# Editing a nanobody against a Vibrio DarT domain-containing protein

Target, a DarT domain-containing protein from Vibrio: MADRDYKSKKLIYHITSIHNLQSILTSGLQTRNQRKPMVDVANHEILNGRELHGLDKMVPFHFFADNPFDGRVQKDHPTETFVFIAVARNVAEQQGWKISAKHPLNGEFKLLDYAAGMDAIDWDLMNKREYTSPEGKSVCMAECLAPQTVPVSDFQRIYVKTPKDKETVESILRDVRVRCNVDVNEWMFAR

Starting nanobody binder, numbered sequentially: QVQLVESGGGLVQPGGSLRLSCAASGSIDDLSIMGWYRQAPGKQRELVAHIFGLGGTNYADSVKGRFTISRDNAKNTVYLQMNSLKPEDTAVYYCNERLGGSSWYLRDIIPGYGSWGQGTQVTVSS

Predicted starting complex, target first:
Amino acid sequence: MADRDYKSKKLIYHITSIHNLQSILTSGLQTRNQRKPMVDVANHEILNGRELHGLDKMVPFHFFADNPFDGRVQKDHPTETFVFIAVARNVAEQQGWKISAKHPLNGEFKLLDYAAGMDAIDWDLMNKREYTSPEGKSVCMAECLAPQTVPVSDFQRIYVKTPKDKETVESILRDVRVRCNVDVNEWMFAR
Amino acid sequence: QVQLVESGGGLVQPGGSLRLSCAASGSIDDLSIMGWYRQAPGKQRELVAHIFGLGGTNYADSVKGRFTISRDNAKNTVYLQMNSLKPEDTAVYYCNERLGGSSWYLRDIIPGYGSWGQGTQVTVSS
């Protein structure tokens, strides 16, 4: 608890289903307009606010795993096996990724350039991980957003919950002839 | 998993009003963005309105000033008051619940991500 310093960490994390990995390891983490959606919602859906307009074209990452978003996704889909794809923050900085400094509670998304976004995040509140208030949860759901496909060459590593999941991911890596470190860390996932 | 049930649709003349309701089976998270979408035959599903956890709202341009989204936390229910209805409002209306920007991304790639209701038909015709 006293040792939390999420601002100084080096990685950002993308949660996804293990069933998506073969496609992701073949083609990267693609933006929405490069993927076939499961529900055909209009891609140019007009929302009041340009921030929402851009979010559907970006690949989202979070600043730590086991945040309120990741927890809710896993709770809602208890039979899915999830993995985290990690990317180095310096890749996001060098490539000009965008930041949403918190989950909007009152109808306004703000999308910031990387440097401005890192300054705007309330890191002290994020370090507390206090989920008893909407504001504490909101800050913990800050996102770093890739504006284009994230190629496999940018994947720093993949985290999985169990050694069995590691075997599955390593089999997929061999099948697609991709090298990527796979680490087991059950504490990043819902229990 | 939150289950959503829409009600309140029907047949109405142009200029009429309807109130749609969306009842959730469990507690909606204060981070939940609740929304109404609609889909006319042969068209893509499109956003009508959202309401955020602390009550902020957004509307599609085509419904601004005519539709009002609201939320009753005690009943875990979201409403869409539709006034001055036009034939082009004819569609099946769906309620949706989701979290954050990542929810738009995951909605496309995880089966059943982001709860949807079964829909309620609204028909505006003379």
């Amino acid at each position: 608890m006293a040792d939390r310093d999420y601002k100084s960490k080096k990685l950002i994390y993308h949660i996804t289903s293990i069933h998506n990995l073969q496609s992701i390891l073949t083609s990267g983490l693609q933006t929405r307009n490069q993927r076939k959606p499961m529900v055909d919602v209009a891609n140019h859906e007009i929302l009041n606010g340009r921030e929402l307009h851009g979010l559907d074209k970006m690949v989202p990452f979070h600043f730590f795993a086991d945040n309120p978003f990741d927890g809710r996704v896993q709770k809602d889909h208890p039979t899915e096996t999830f993995v985290f794809i990690a990317v180095a923050r310096n890749v996001a900085e060098q490539q000009g990724w965008k930041i949403s400094a918190k989950h909007p509670l009152n109808g306004e998304f703000k999308l910031l350039d990387y440097a401005a976004g890192m300054d705007a995040i309330d890191w002290d509140l994020m370090n507390k991980r206090e989920y008893t208030s909407p504001e504490g949860k909101s800050v913990c759901m800050a996102e770093c957003l890739a504006p284009q496909t994230v190629p496999v060459s940018d994947f720093q590593r993949i985290y999985v919950k169990t050694p069995k999941d590691k075997e599955t991911v390593e089999s997929i890596l061999r099948d697609v002839r991709v090298r990527c470190n796979v680490d087991v860390n059950e504490w990043m996932f819902a229990r | 998993q939150v289950q959503l049930v829409e009600s309140g649709g029907g047949l109405v003349q142009p200029g009429g009003s309807l109130r749609l309701s969306c009842a959730a089976s469990g507690s909606i998270d204060d981070l939940s963005i609740m929304g109404w979408y609609r889909q006319a035959p042969g068209k893509q599903r499109e956003l009508v309105a959202h309401i955020f956890g602390l009550g902020g709202t957004n509307y599609a341009d085509s419904v601004k000033g005519r539709f009002t989204i609201s939320r009753d936390n005690a009943k875990n229910t979201v409403y869409l008051q539709m006034n001055s209805l036009k034939p082009e409002d004819t569609a099946v209306y769906y309620c949706n619940e989701r979290l954050g920007g990542s929810s738009w991304y995951l909605r496309d790639i995880i089966p059943g991500y982001g709860s949807w209701g079964q829909g309620t038909q609204v028909t505006v015709s003379s």

All structures and binding changes described here were predicted by computer, not measured experimentally.

## CDR2 and the neighbouring loops

The first candidate carried L54D in CDR2. Binder L54 had rested against target L105 and N106, with a backbone hydrogen bond to L105. Predicted binding was reduced. The aspartate retained only the N106 contact, and the binder shifted. A short, charged side chain was probably a poor partner for the target's leucine.

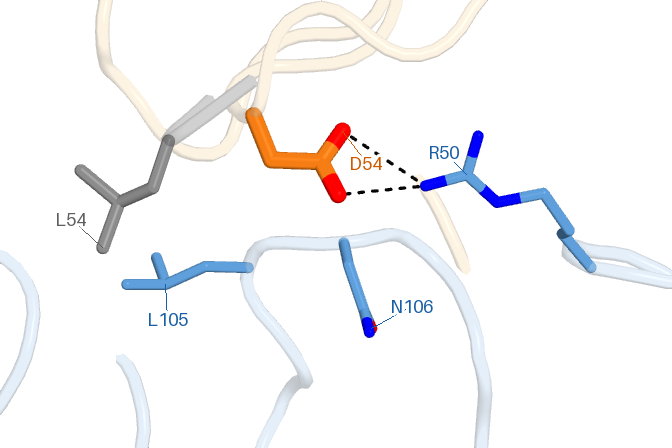
L54D near target R50, L105 and N106, with the old side chain gray, the new one orange and target residues blue. Each close-up shows one of several predicted models, with close polar atoms joined by dashes; a bond that most other predictions lack is treated as absent in the text.

Next came F52I/S102G. In CDR2, F52 had lain against target P104, N106 and G107, while S102 in CDR3 had touched target P60 and hydrogen-bonded to E143. The pair reduced predicted binding. Isoleucine only grazed the target, and glycine kept just a backbone bond to E143. Losing either the aromatic ring or the hydroxyl could have been responsible.

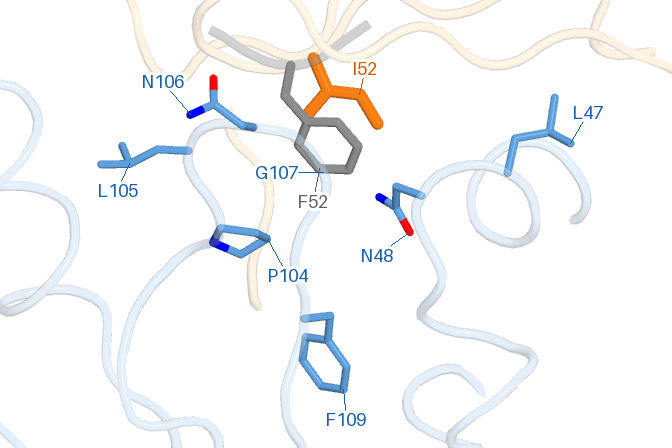
F52I beside target P104, L105, N106 and G107.

D30Y/G101P changed CDR1 and CDR3 together. Binder D30 had touched target P134 and formed a salt bridge with K137, whereas G101 had only brushed target L55 and E143. Predicted binding improved, and both edits were carried forward. Tyrosine kept the P134 contact without the salt bridge, and proline nestled against target L55, P104, F109 and E143. Proline may have filled space and stiffened the loop, but neither edit was tested alone.

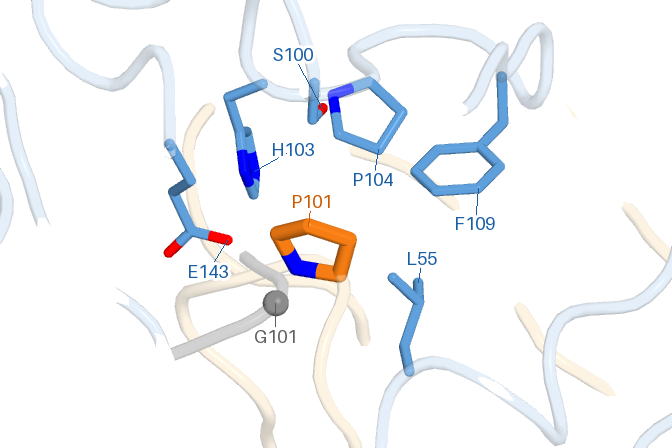
G101P among target L55, P104, F109 and E143.

## Along CDR3

In W104I/I110K, the tryptophan being replaced had touched target R32 and M38, with a backbone hydrogen bond to R32, and binder I110 had leaned on target H77 and F82. Against the best design so far, predicted binding was reduced. Binder I104 met target R32 and D56, K110 kept only target H77, and the binder moved. Placing a charge near the hydrophobic F82 may have been costly, though the edits' effects could not be separated.

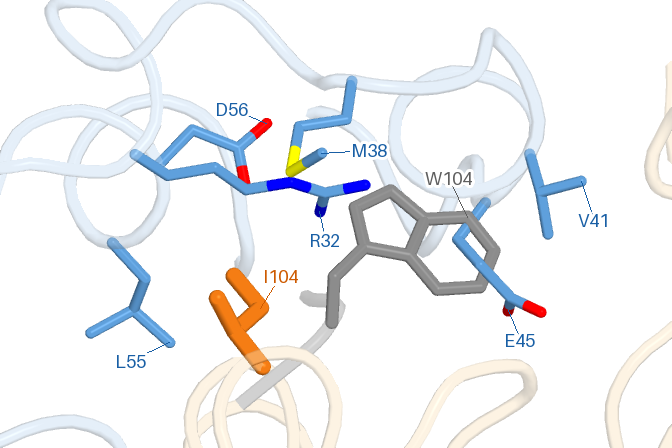
W104I with target R32, M38 and D56.

G100P replaced a glycine that had scarcely reached target H103. This reduced predicted binding. Proline contacted target F69, H103 and M141, but the binder shifted, and its L54 lost contact with target N106 and its Y105 with target F69. The ring perhaps demanded room or a backbone shape that the loop could not easily supply.

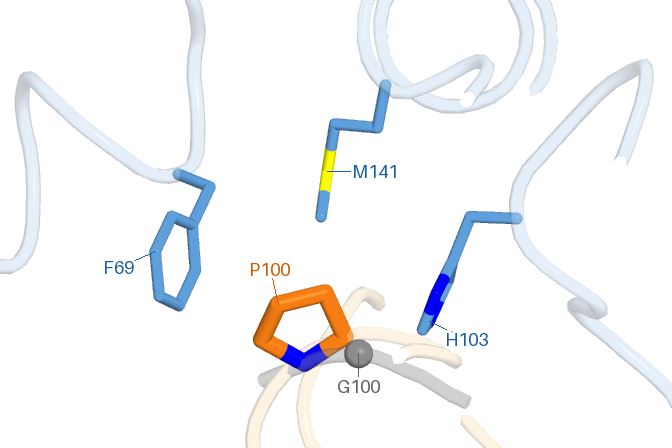
G100P near target F69, H103 and M141.

Y105N removed a ring that had sat against target P60 and F69. Predicted binding was essentially unchanged, and the edit was not kept. Asparagine only skimmed target R32, while binder P101, S103 and W104 found new contacts, which may have compensated.

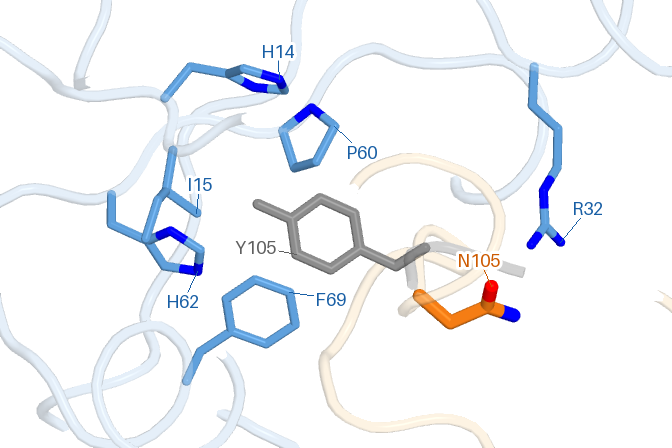
Y105N with target R32, P60 and F69.

The next candidate, E97F, replaced a glutamate that had formed a salt bridge with target R72. It left predicted binding about the same and was set aside. Phenylalanine hardly touched R72. Either the salt bridge contributed little, or new contacts elsewhere, such as binder Y37 with target A42, offset its loss.

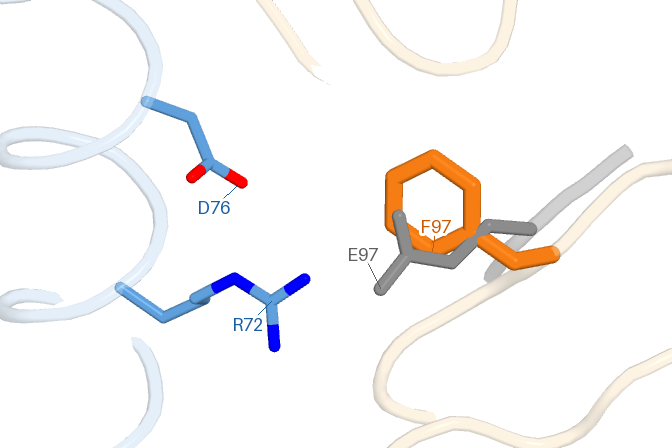
E97F beside target R72 and D76.

## Around target L105, R72 and H103

L54I altered the CDR2 leucine that had lain against target L105 and N106. Predicted binding was reduced. Isoleucine preserved both contacts and the backbone bond to L105, so its own contacts did not explain the result. Its branch close to the backbone may have disturbed its neighbours, since binder F52 lost contact with target L105.

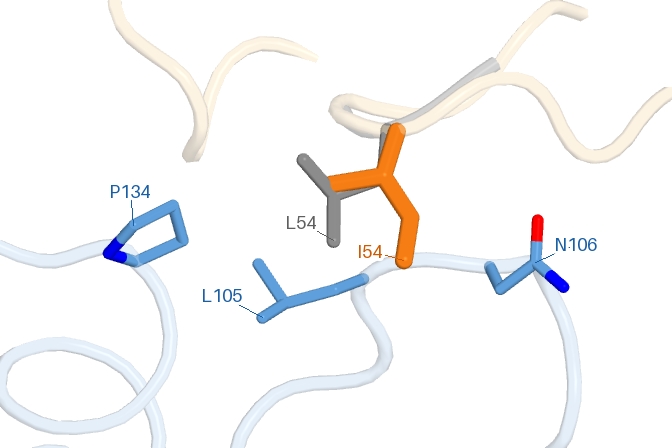
L54I near target L105, N106 and P134.

E97Q put an amide in place of the carboxylate that had paired with target R72. There was no appreciable change in predicted binding, and glutamate stayed. Glutamine hydrogen-bonded to R72. Together with E97F, this suggested that the position did not need a negative charge.

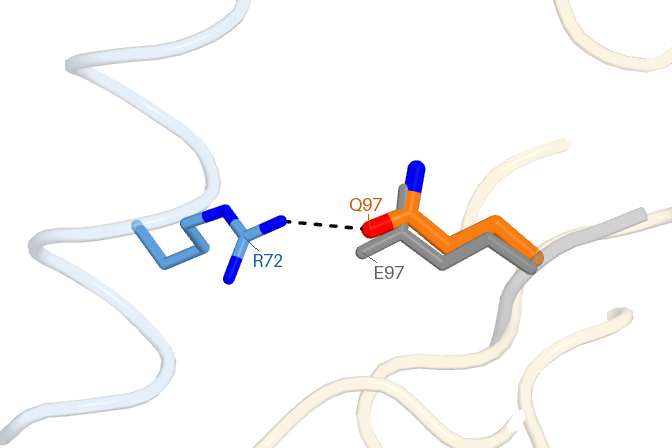
E97Q beside target R72.

In CDR1, L31I changed a leucine that had touched target H103, K137 and M141, with a backbone hydrogen bond to H103. The edit improved predicted binding and joined the best design so far. Isoleucine had the same partners, so the contacts offered no explanation, although its shape may have fitted them more closely.

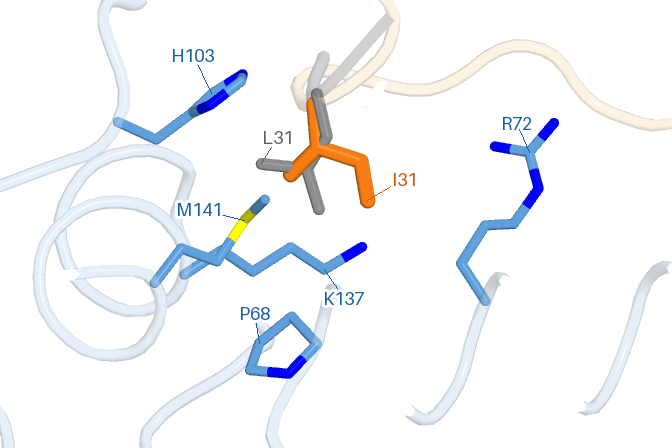
L31I among target H103, K137 and M141.

## CDR3 between target E143 and N20

G100A/P111G edited lightly engaged residues: binder G100 had grazed target H103, and P111 had grazed target E80. Predicted binding held about level, and neither edit was retained. Alanine still only brushed H103, and the new glycine brushed target N20. Binder S102 lost a hydrogen bond to target E143, while binder Q44 gained one to target D40, so the changes may have balanced.

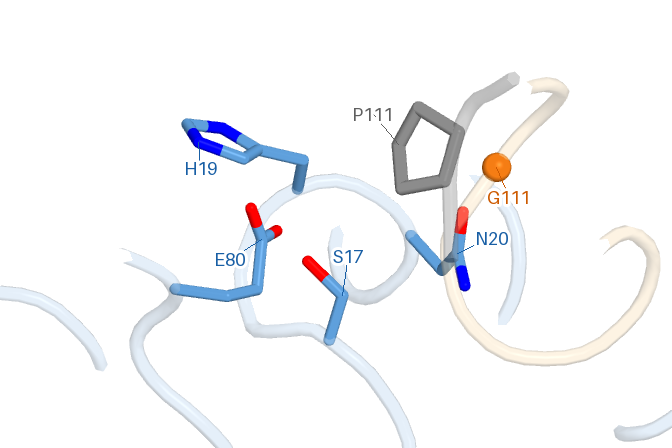
P111G with target S17, H19, N20 and E80.

G100E gave the glycine beside target H103 a long, acidic side chain. The result was reduced predicted binding. Glutamate hydrogen-bonded to target H62 and touched F69 and M141, but lay close to the negatively charged target E143. Repulsion plausibly outweighed the new contacts. Taken with proline and alanine, this suggested a site best suited to very small residues.

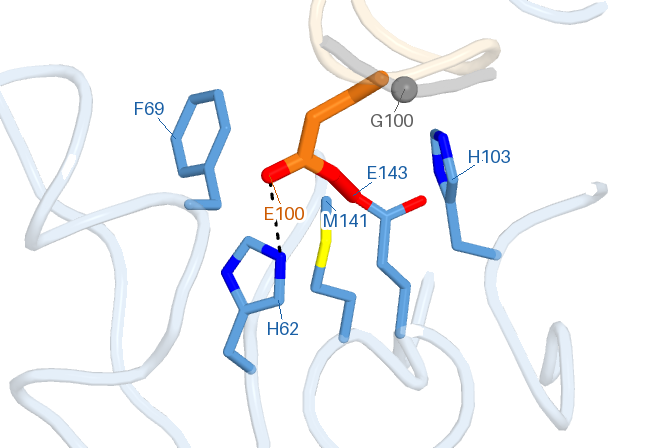
G100E among target H62, F69, M141 and E143.

Farther along CDR3, I109L replaced a residue that had touched target T16 and made a backbone hydrogen bond to N20. Predicted binding was improved, making this candidate the best design so far. Leucine kept that bond and settled against target N20 and R35. Binder P101 and S102 also gained contacts with target E143, as did binder S103 with target F69, so the different branching may have helped seat the whole loop.

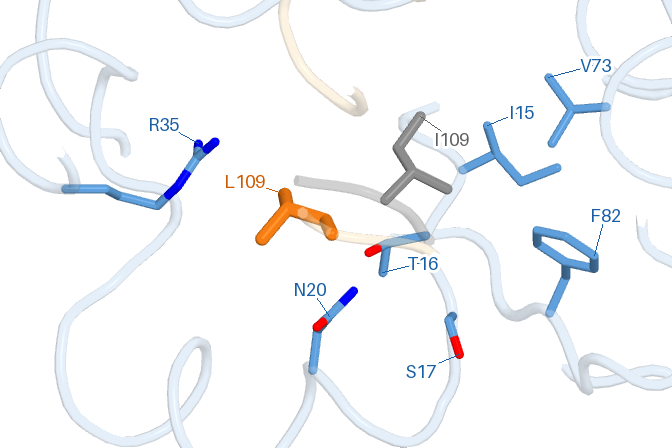
I109L near target T16, N20 and R35.

W104D removed a tryptophan that by then rested on target R32, N43 and L55. Predicted binding was effectively unchanged, and tryptophan was retained. Aspartate made only glancing contact with R32, while binder S32 gained a hydrogen bond to target R72. The large ring seemed dispensable, hinting that I110K had been the costly part of W104I/I110K, though both the background and the replacement differed.

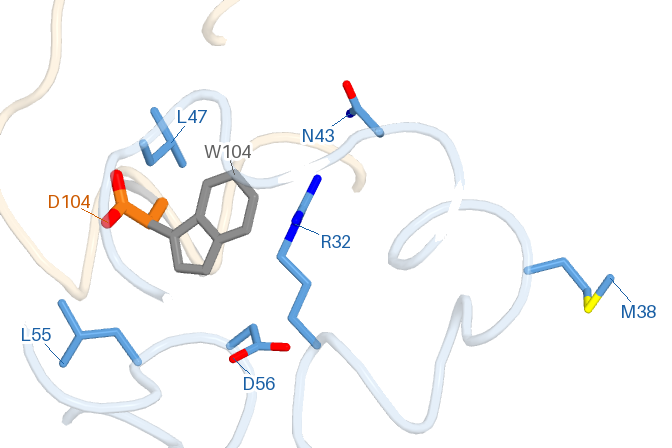
W104D with target R32, N43 and L55.

## Around target N106, P60 and M141

L54F brought an aromatic ring to the CDR2 position where leucine had touched target L105 and N106. Predicted binding stayed about the same, so leucine remained. Phenylalanine preserved those contacts and the backbone bond, and also reached target P134. The site apparently accepted a larger hydrophobic group without rewarding it.

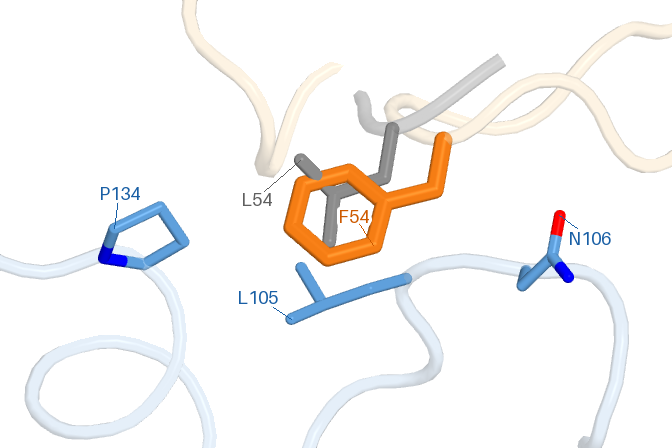
L54F beside target L105, N106 and P134.

Another candidate combined S102E/P111G. Binder S102 had touched target P60 and F69 and hydrogen-bonded to E143 through both backbone and side chain, while P111 had skimmed target H77 and E80. Predicted binding was greatly reduced. Glutamate kept only F69, glycine made no lasting contact, and the binder shifted, pulling its P101 away from target F109 and E143. Repulsion from E143 was a plausible cause, since P111G had been tolerated in another pair, but S102E was never tested alone.

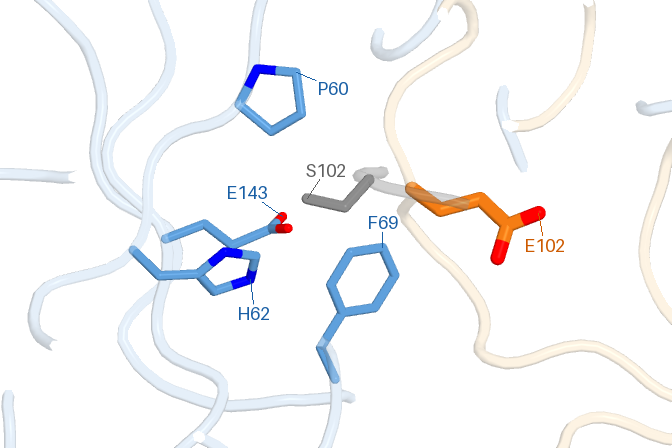
S102E among target P60, H62, F69 and E143.

I31H replaced the CDR1 isoleucine that had sat against target H103, K137 and M141. Histidine reduced predicted binding. It kept those partners, added target L105, P134 and S138, and hydrogen-bonded to the backbones of the last two. However, binder P101 lost contact with target L55. A polar ring may have suited this site less well than an aliphatic side chain, despite touching more of it.

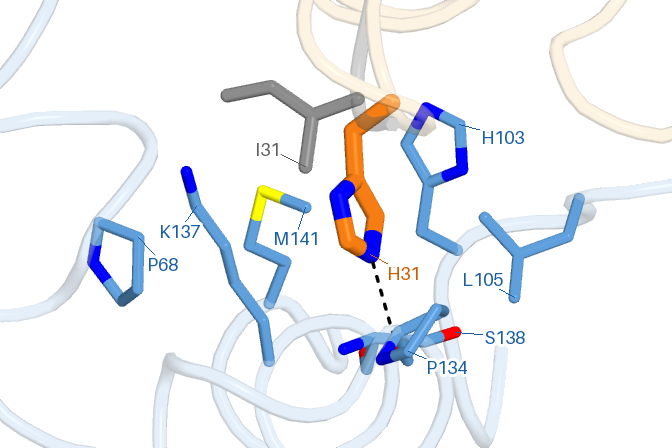
I31H with target H103, P134, K137, S138 and M141.

L54M exchanged the leucine against target L105 and N106 for a flexible, unbranched residue. Predicted binding showed no real change, and the edit was not adopted. Methionine reproduced leucine's contacts and backbone bond. Across all its variants, the position appeared to prefer a hydrophobic side chain with no branch at the beta carbon.

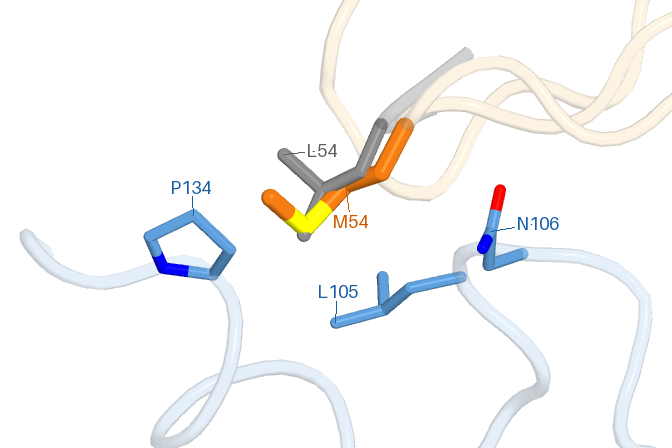
L54M near target L105, N106 and P134.

## The whole interface

The best design overall carried D30Y/L31I/G101P/I109L: QVQLVESGGGLVQPGGSLRLSCAASGSIDYISIMGWYRQAPGKQRELVAHIFGLGGTNYADSVKGRFTISRDNAKNTVYLQMNSLKPEDTAVYYCNERLGPSSWYLRDLIPGYGSWGQGTQVTVSS

Its predicted binding was greatly improved over the starting nanobody, and its interface was modelled with confidence.

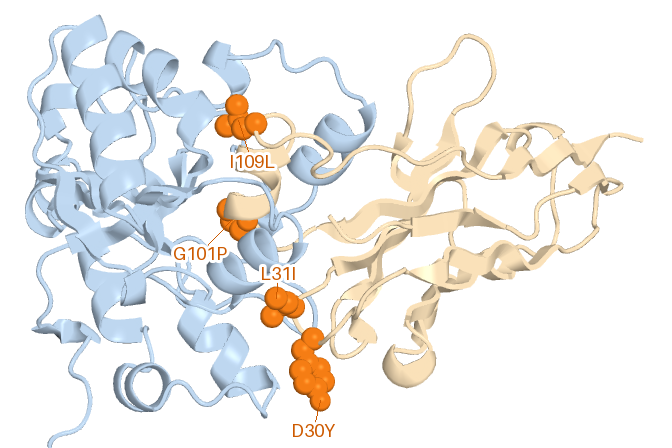
The final complex, with the target pale blue, the binder pale orange and side chains that differ from the start as orange spheres.

In CDR1, the predictions favored isoleucine over leucine or histidine at binder position 31, against target H103, K137 and M141. Binder Y30, beside target P134, was favored jointly with P101 in CDR3. In CDR2, they favored leucine, methionine or phenylalanine at position 54, beside target L105 and N106, over aspartate or isoleucine. The F52 ring covered the same target loop, though it was only replaced as part of a pair.

In CDR3, the favored design had glycine at 100, proline at 101 against target L55, F109 and E143, serine at 102 hydrogen-bonded to target E143, and leucine at 109 against target N20 and R35. Isoleucine remained at 110, by target H77 and F82. The evidence for positions 101, 102 and 110 came only from paired edits. Binder E97, W104 and Y105 all contacted the target, yet each had tolerated replacement when tested.

Overall, the predictions favored well-fitted hydrophobic side chains and preserved backbone hydrogen bonds. They argued against acidic residues near target E143, against proline or glutamate at binder position 100 and, less certainly, against lysine at 110.